User: The target is an insertion element IS402-like domain-containing protein from Lysobacter.

Target sequence: MNEESSVERGITILSDLEWRRINEALPSNLAARARNQKAKYRGFVEAVLWVACNKAFWSEIPEMYGAWRPIYVRYMRWCKAGVWKVVEKSIGHEKAVVAHALGSLLGQQQYSQQKRSLRSARGVPERIGFEQ

Starting minibinder: NEMSLKESVKELLARKLRELNRAGLKGGIEIAKDIIAELEEIAESDDEKDIVAYLKEMLADNSNEDPEDAIEIIKDYLEDDFGIDLEDYEEEE

The predicted pose of the binder on its target:
């Protein structure tokens, strides 16, 4: 089933071939789900790449990608599972700037978590994403 | 893992997920509570149990901010971490 028509209303950073390359590189059970629910998973990855490329707060994600909190929660779950390193590696040379942006987001998130852990002794609410 | 009870609960969860996809907000919250209860029955690993505890607290406390977001997060965990894939079960409609 092709679900790309529902994703077409959003901004797409990846071509169809680039998305297929990423999908094929995902862990096998996740790859199968992404093939069966292409609009959902491609839209999710596109939203994360949008945050990375724009150095945005997660709450700034355009609503056409979906609600930002579920997107952020899934992003963090993929961080824990090591999936984003696979995605980063699968982005081709023609989009090296996008791969670099994703790598920067992943690095910034790790650093921010360390700083927040030291700071959260005060219980300060945070916005998640790039701090600059 | 060939537990007959666990497979029966997974079939029930697939039906509830299908219902959740069609529900309005109020009905969806009640279905989500039922889903969490069933997940608690089949959670085995420490990670799965931590997820269930998180989902219970998140749903109970997020009615004031974004209950639709809470429902969507529950759907994602059901599919991703508990292996409920609607493609594996027949539609009943």
């Amino acid at each position: 089933m092709n679900e790309e028509s529902s994703v077409e209303r959003g901004i797409t950073i990846l071509s169809d071939l680039e998305w297929r390359r990423i999908n094929e590189a995902l862990p096998s059970n996740l790859a199968a789900r992404a093939r069966n629910q292409k609009a959902k998973y491609r839209g999710f990855v596109e939203a994360v790449l949008w945050v990375a490329c724009n150095k945005a707060f997660w709450s700034e994600i355009p609503e056409m990608y979906g609600a930002w909190r579920p997107i952020y929660v899934r992003y963090m779950r993929w961080c824990k599972a090591g999936v984003w390193k696979v995605v980063e590696k699968s982005i081709g040379h023609e989009k090296a700037v996008v791969a670099h942006a994703l790598g920067s987001l992943l690095g910034q998130q790790q650093y921010s978590q360390q700083k927040r852990s030291l700071r959260s002794a005060r219980g300060v609410p945070e916005r998640i994403g790039f701090e600059q | 893992n060939e537990m007959s009870l666990k497979e029966s609960v997974k079939e029930l969860l697939a039906r509830k997920l299908r219902e959740l996809n069609r529900a309005g907000l109020k009905g969806g919250i009640e279905i989500a509570k039922d889903i969490i209860a069933e997940l608690e029955e089949i959670a085995e690993s420490d990670d799965e149990k931590d997820i269930v505890a998180y989902l219970k607290e998140m749903l109970a406390d997020n009615s004031n901010e974004d209950p639709e977001d809470a429902i969507e997060i529950i759907k994602d965990y059901l599919e991703d971490d508990f292996g409920i894939d609607l493609e594996d079960y027949e539609e009943e409609e």

All structures and binding outcomes here are predictions, untested by experiment.

Is E65L+D69E+D80R a gain, a loss or neutral for binding?

Advisor: A large predicted loss. In the starting binder, E65 and D69 form salt bridges with target R69, while D80 pairs with target R33, R74 and R77 and hydrogen-bonds to Y41. The variant has no reliable placement, plausibly because D80R pushes a positive charge into a cluster of arginines.

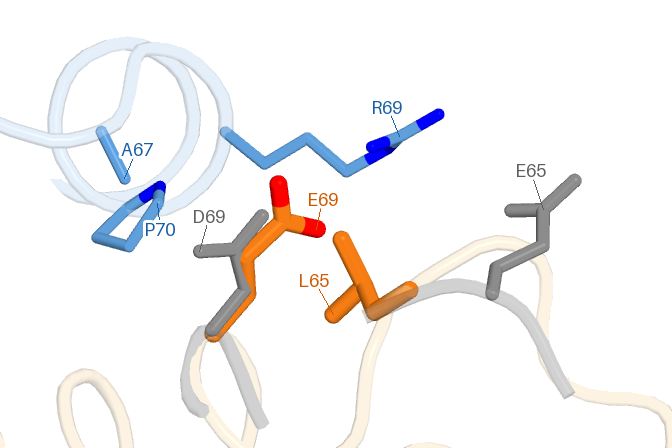
D69E and E65L overlaid on the earlier pose, with old side chains gray, new ones orange, and target A67, R69 and P70 blue. The close-ups each come from a single predicted structure, whose polar contacts are dashed; some don't hold up in repeat predictions, and the text doesn't count them.

User: Is E72R+E79G+D85L harmful or helpful to the complex?

Advisor: Harmful, by prediction. Binder E72 rests against target P70 and E79 pairs with target K40, while D85 has no regular partner. No convincing complex emerges afterward. Glycine may both remove a charge pair and loosen the binder's fourth helix.

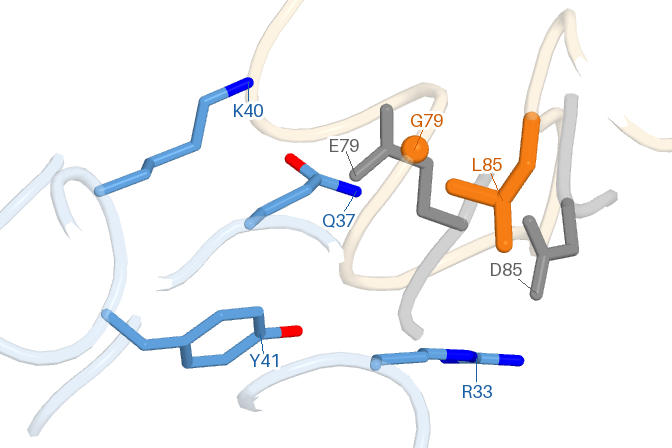
E79G and D85L with target R33, Q37, K40 and Y41.

User: How would E65R+I73R+D76N change engagement with the target?

Advisor: It sharply weakens predicted engagement, leaving the binding geometry uncertain. Arginines replace binder E65, which pairs with target R69, and I73, which covers target P70 and V73. D76N removes the charge facing target K40 and R74. Repulsion is a likely cause, but no mutation is isolated.

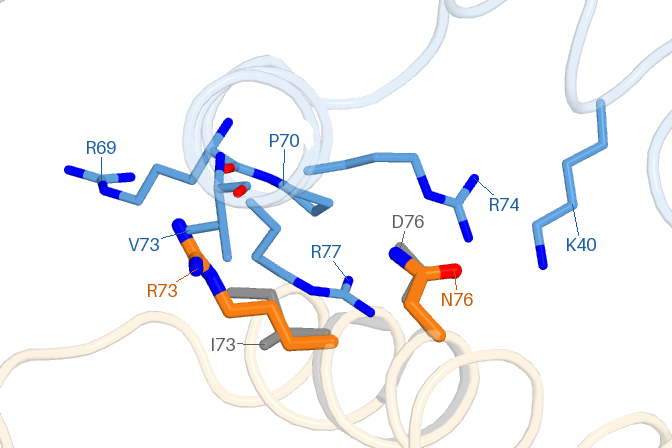
D76N and I73R on the earlier pose, with target K40, R69, P70, V73, R74 and R77.

User: Label M58I+D61K+D76N as gain, loss or neutral.

Advisor: A large predicted gain, making this the incumbent. Binder D76 has salt bridges to target K40 and R74 and a backbone hydrogen bond to R77; N76 instead hydrogen-bonds to R74 and still lies against it. Binder I58 has no stable contact, and K61 grazes target R122.

As the pose shifts, binder E79 pairs with target R74, D85 meets target R33, and D80 leaves target R77 and hydrogen-bonds to target W78. A neutral amide may let neighboring acids find better partners, though the credit belongs to the whole set.

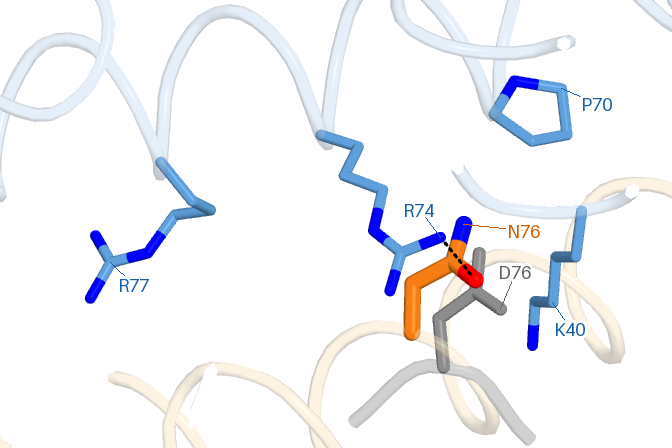
D76N with target K40, P70, R74 and R77.

User: Does Y54M+I73V+D81G harm or help the complex?

Advisor: It is predicted to harm it severely, with no dependable pose. In the incumbent, Y54 brushes target V73 and L118, I73 covers target P70 and V73, and D81 pairs with target R77. A shorter hydrophobic side chain and a missing acid could undermine both patches.

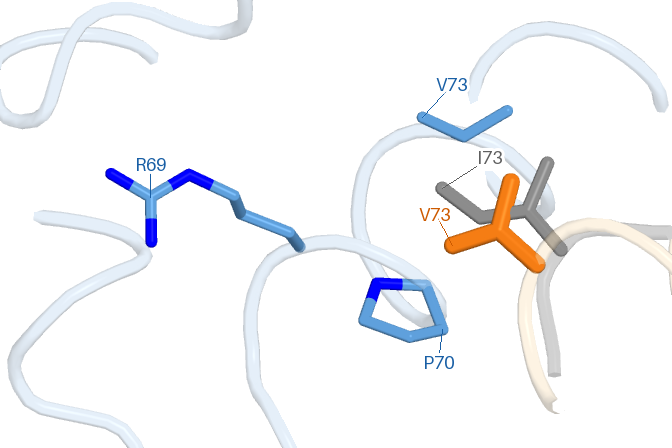
Binder I73V on the earlier pose, with target R69, P70 and V73.

User: What does D69S+Y77F+D85Y do to engagement?

Advisor: It weakens modelled engagement. Each new side chain keeps its predecessor's partners: S69 has target R69 and P70, F77 has target V73 and R77, and Y85 has target R33. However, the binder moves, losing E79's backbone hydrogen bond with target R33 and D80's bond to target W78, which may explain the decline.

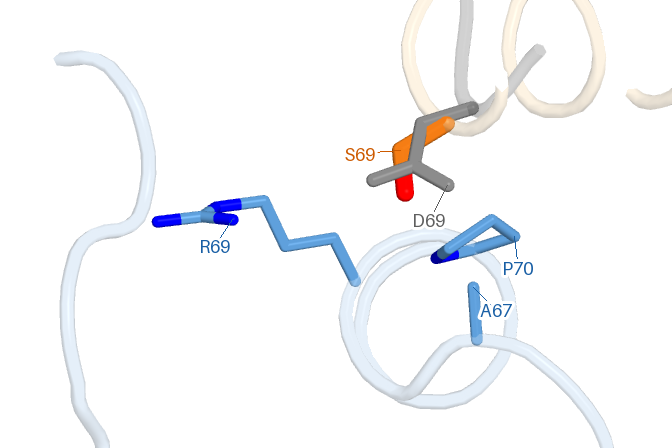
D69S with target A67, R69 and P70.

User: Is K16F+E19D a gain, a loss or neutral?

Advisor: A predicted gain, and both mutations carry forward. These first-helix positions make no lasting target contact before or after, so the effect appears indirect. In the adjusted pose, binder Y54 leans on and hydrogen-bonds to target R77, and D80 meets target L30. The binder gives up D47's salt bridge to target K80, N76's hydrogen bond to target R74 and Y77's contact with target V73.

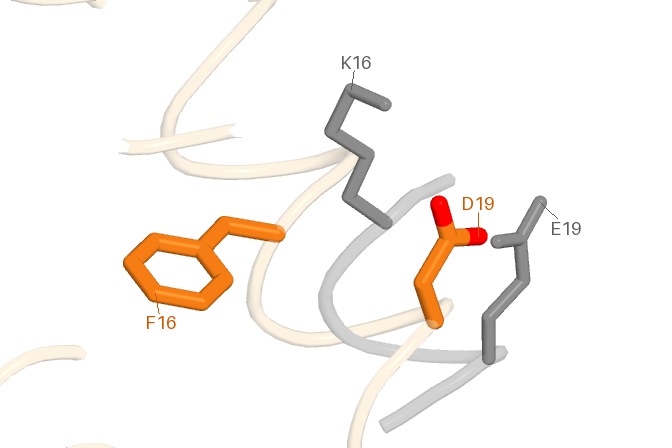
K16F and E19D, with the old binder overlaid on the new pose and no target residue nearby.

User: Is R22K+S45I harmful or helpful?

Advisor: Neither; the prediction is roughly neutral, and the incumbent stays. Binder positions 22, in the first helix, and 45, in a loop, hold no target contact with either side chain.

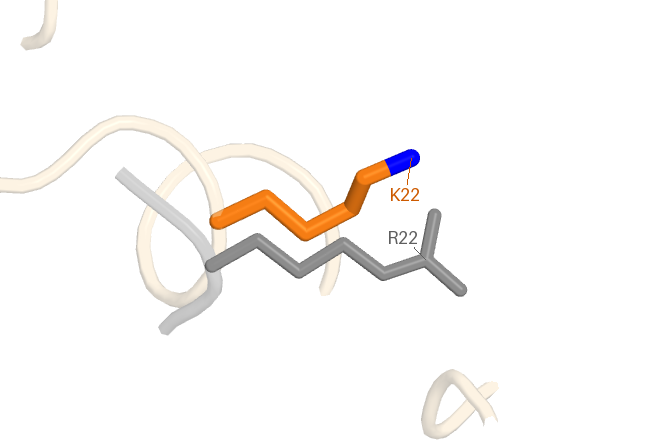
R22K, with no target residue close enough to draw.

User: How would D69E+A70F change engagement?

Advisor: It weakens computed engagement. Binder D69 touches target P70; the longer E69 also reaches target A67 and forms a salt bridge with R69. Binder position 70 stays off the interface. The pose shifts and binder Y54 loses its hydrogen bond to target R77, but these contacts do not clearly explain the result.

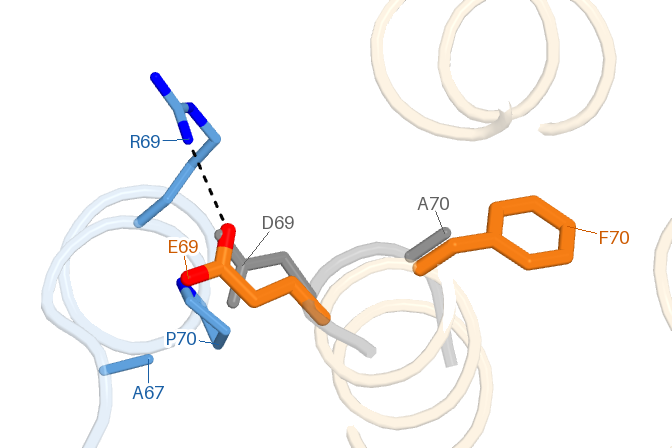
D69E and A70F with target A67, R69 and P70.

User: Which label fits D69Q+E79R+G83M: gain, loss or neutral?

Advisor: Loss, by a wide predicted margin. Binder D69 contacts target P70, E79 pairs with target K40, and G83 skims target N29. The variant cannot be placed reliably. An arginine facing K40 could turn attraction into repulsion, and methionine may need more room than glycine leaves.

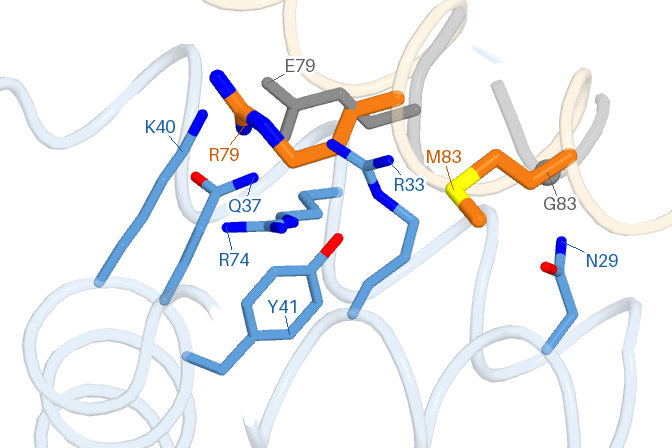
E79R and G83M on the earlier pose, with target N29, R33, Q37, K40, Y41 and R74.

User: Would Y54F+N62L+N76D help or harm the complex?

Advisor: It is expected to harm it. Binder Y54 lies against target R77 and hydrogen-bonds to it, whereas F54, lacking the hydroxyl, makes only glancing contact. Binder L62 newly meets target R69, and D76 regains salt bridges to target K40 and R74. Added charge pairs evidently guarantee nothing, though the responsible mutation is unclear.

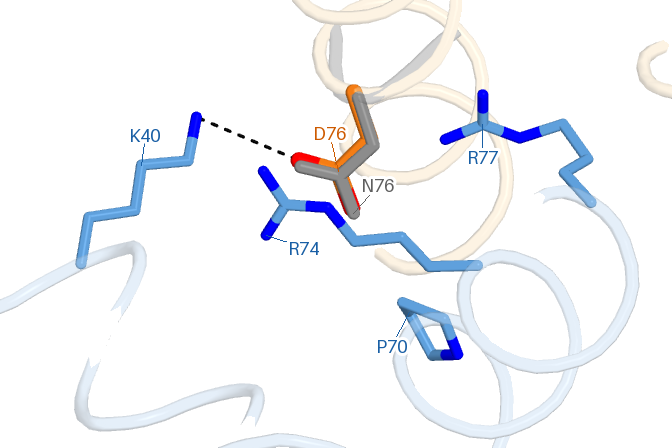
N76D with target K40, P70, R74 and R77.

User: How does D69W+D81Y affect engagement?

Advisor: It greatly weakens predicted engagement, and no trustworthy pose remains. Bulky aromatics replace binder D69, beside target P70, and D81, paired with target R77. Crowding and the lost charge are both plausible causes.

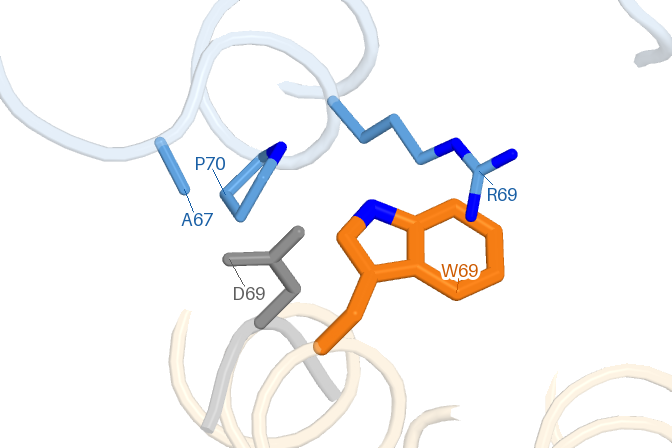
D69W with target A67, R69 and P70.

User: Label K61R+D80S as gain, loss or neutral.

Advisor: A large computed loss, without a settled binding mode. Binder K61 has no steady partner, but D80 touches target L30, hydrogen-bonds to Y41 and W78, and pairs with R74. Serine is probably unable to sustain that network, being shorter and uncharged.

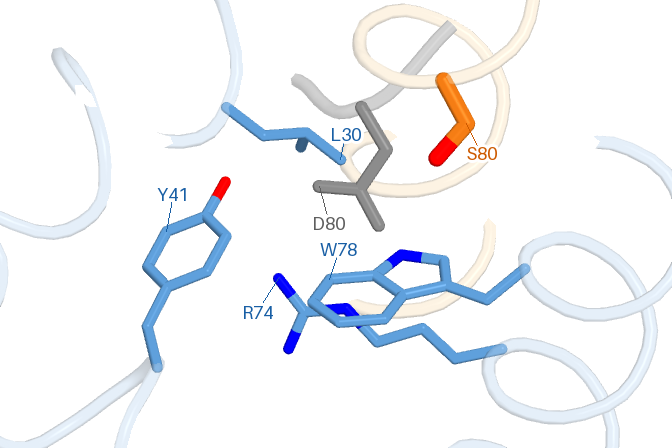
D80S on the earlier pose, with target L30, Y41, R74 and W78.

User: Is L17Y+D81E harmful or helpful?

Advisor: Very harmful in the prediction, which leaves the pose unresolved. Binder L17 only brushes target R33, while D81 forms a salt bridge with target R77. Glutamate keeps the charge, so its extra length may matter, or tyrosine may fit poorly in the first helix.

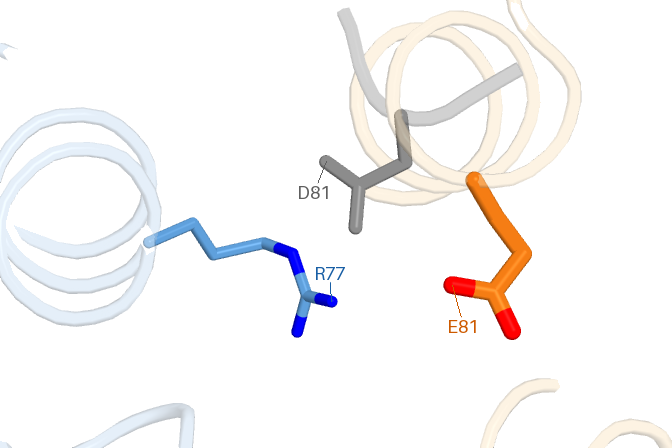
D81E on the earlier pose, with target R77.

User: How would E57Q+E65Y change engagement?

Advisor: It strengthens predicted engagement and becomes the incumbent. Binder loop residue 65 trades its salt bridge with target R69 for packing against R69 and V73. An aromatic ring suits both arginine and valine neighbors, making it the likelier contributor, since binder position 57 stays out of contact. Binder Y54's hydrogen bond to target R77 disappears, so that bond seems dispensable.

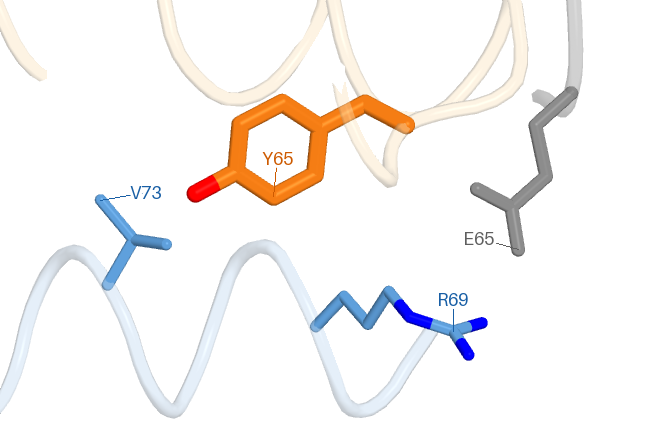
E65Y with target R69 and V73, the old binder overlaid on the new pose.

User: Is R15E+D69E a gain, a loss or neutral?

Advisor: A large predicted loss, with no credible placement. Binder R15, in the first helix, has no persistent target contact, and D69 sits against target P70. D69E appears in earlier losing variants, but the charge reversal at 15 could also contribute.

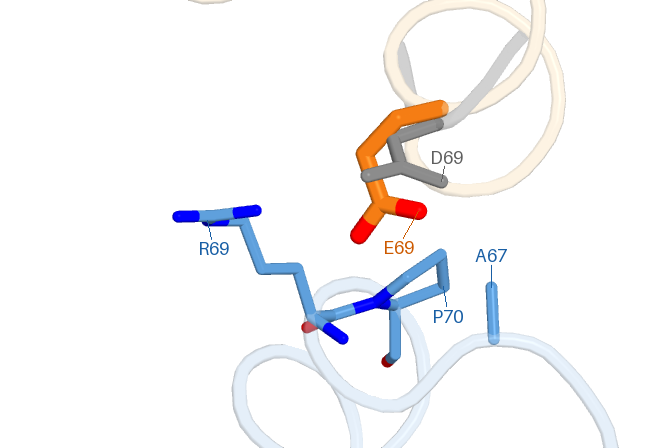
D69E on the earlier pose, with target A67, R69 and P70.

User: Does R15E+R22K+E87T help or harm?

Advisor: It harms the modelled complex badly. None of these binder positions holds the target beforehand, and afterward T87 merely grazes target K40. The binder shifts, gaining a D69 salt bridge to target R69 and an N76 hydrogen bond to target R74, while Y54 leaves target R77 and I84 leaves target N29. The lost packing may outweigh the polar gains.

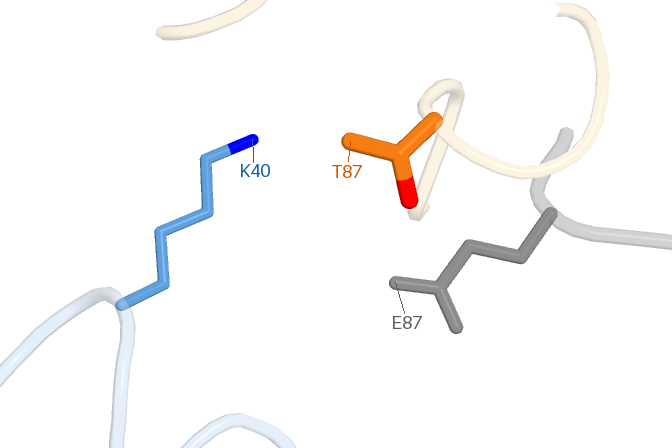
E87T with target K40, the old binder overlaid on the new pose.

User: What would R15E+A23V do to engagement?

Advisor: It weakens predicted engagement greatly, although neither position has a stable target contact before or after. The pose moves, binder D85 hydrogen-bonds to target Q37, and I84 again leaves target N29. The recurrence of R15E suggests an indirect role for that arginine, perhaps in supporting the binder's fold.

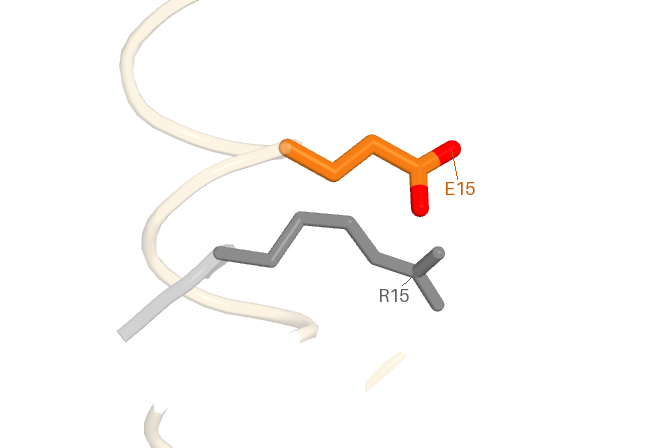
R15E, with the old binder overlaid on the new pose and no target residue nearby.

User: Label I51K+E87T as gain, loss or neutral.

Advisor: A large predicted loss. Both positions lack steady target contacts in either design. After a shift, binder D69 pairs with target R69, but Y65 loses target V73 and I84 loses target N29. Lysine might disturb the third helix's packing, though E87T cannot be excluded.

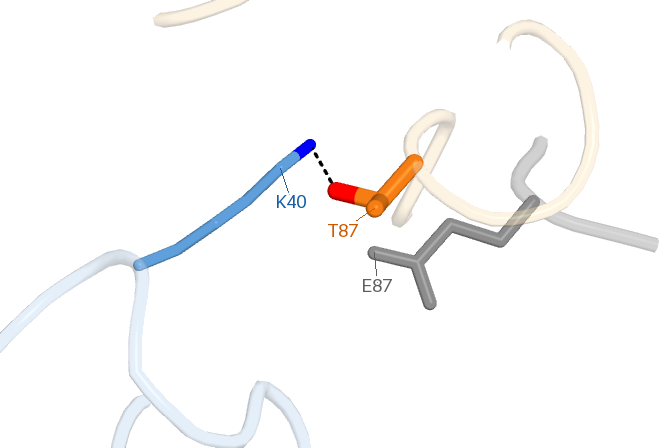
E87T and target K40, with the old binder superimposed on the new pose.

User: Which design is best overall, and what does this target want?

Advisor: The best carries K16F+E19D+E57Q+M58I+D61K+E65Y+D76N. It is predicted to bind far better than the start, with a confidently modelled interface.

Final sequence: NEMSLKESVKELLARFLRDLNRAGLKGGIEIAKDIIAELEEIAESDDEKDIVAYLKQILAKNSNYDPEDAIEIIKNYLEDDFGIDLEDYEEEE

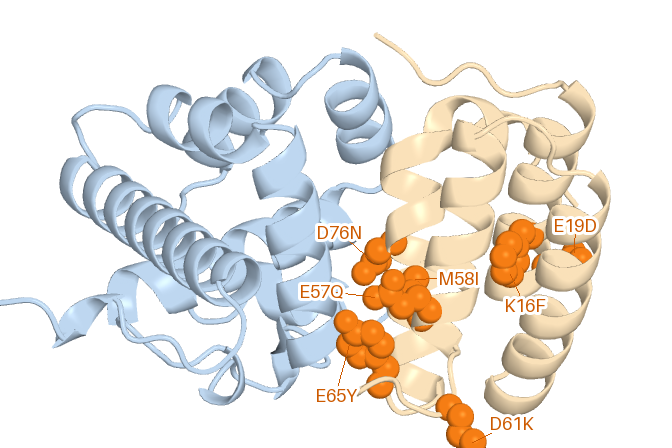
The final complex, with the target pale blue, the binder pale orange and side chains changed from the start as orange spheres.

The predictions favor precisely placed acids on the binder's fourth helix, facing a basic target surface. Binder D80 sits among target L30, Y41, R74 and W78, and D81 pairs with target R77. Binder E79 pairs with target K40 and has a backbone hydrogen bond with R33. At binder position 76, the better designs carry neutral asparagine against target R74.

Around those charges, the predictions favor close packing: binder Y65 on target R69 and V73, hydrophobic I73 on target P70 and V73, aromatic Y54 and Y77 on target R77, and I84 on target N29. Binder D69 and E72 both rest against target P70.

They disfavor replacing the binder's acids at 69, 79, 80 or 81, even with a longer acid at 69 or 81, and putting arginines against the basic patch. Variants containing R15E or E87T also fare poorly despite little direct contact. Because every mutation arrives with others, these preferences for individual positions remain inferences.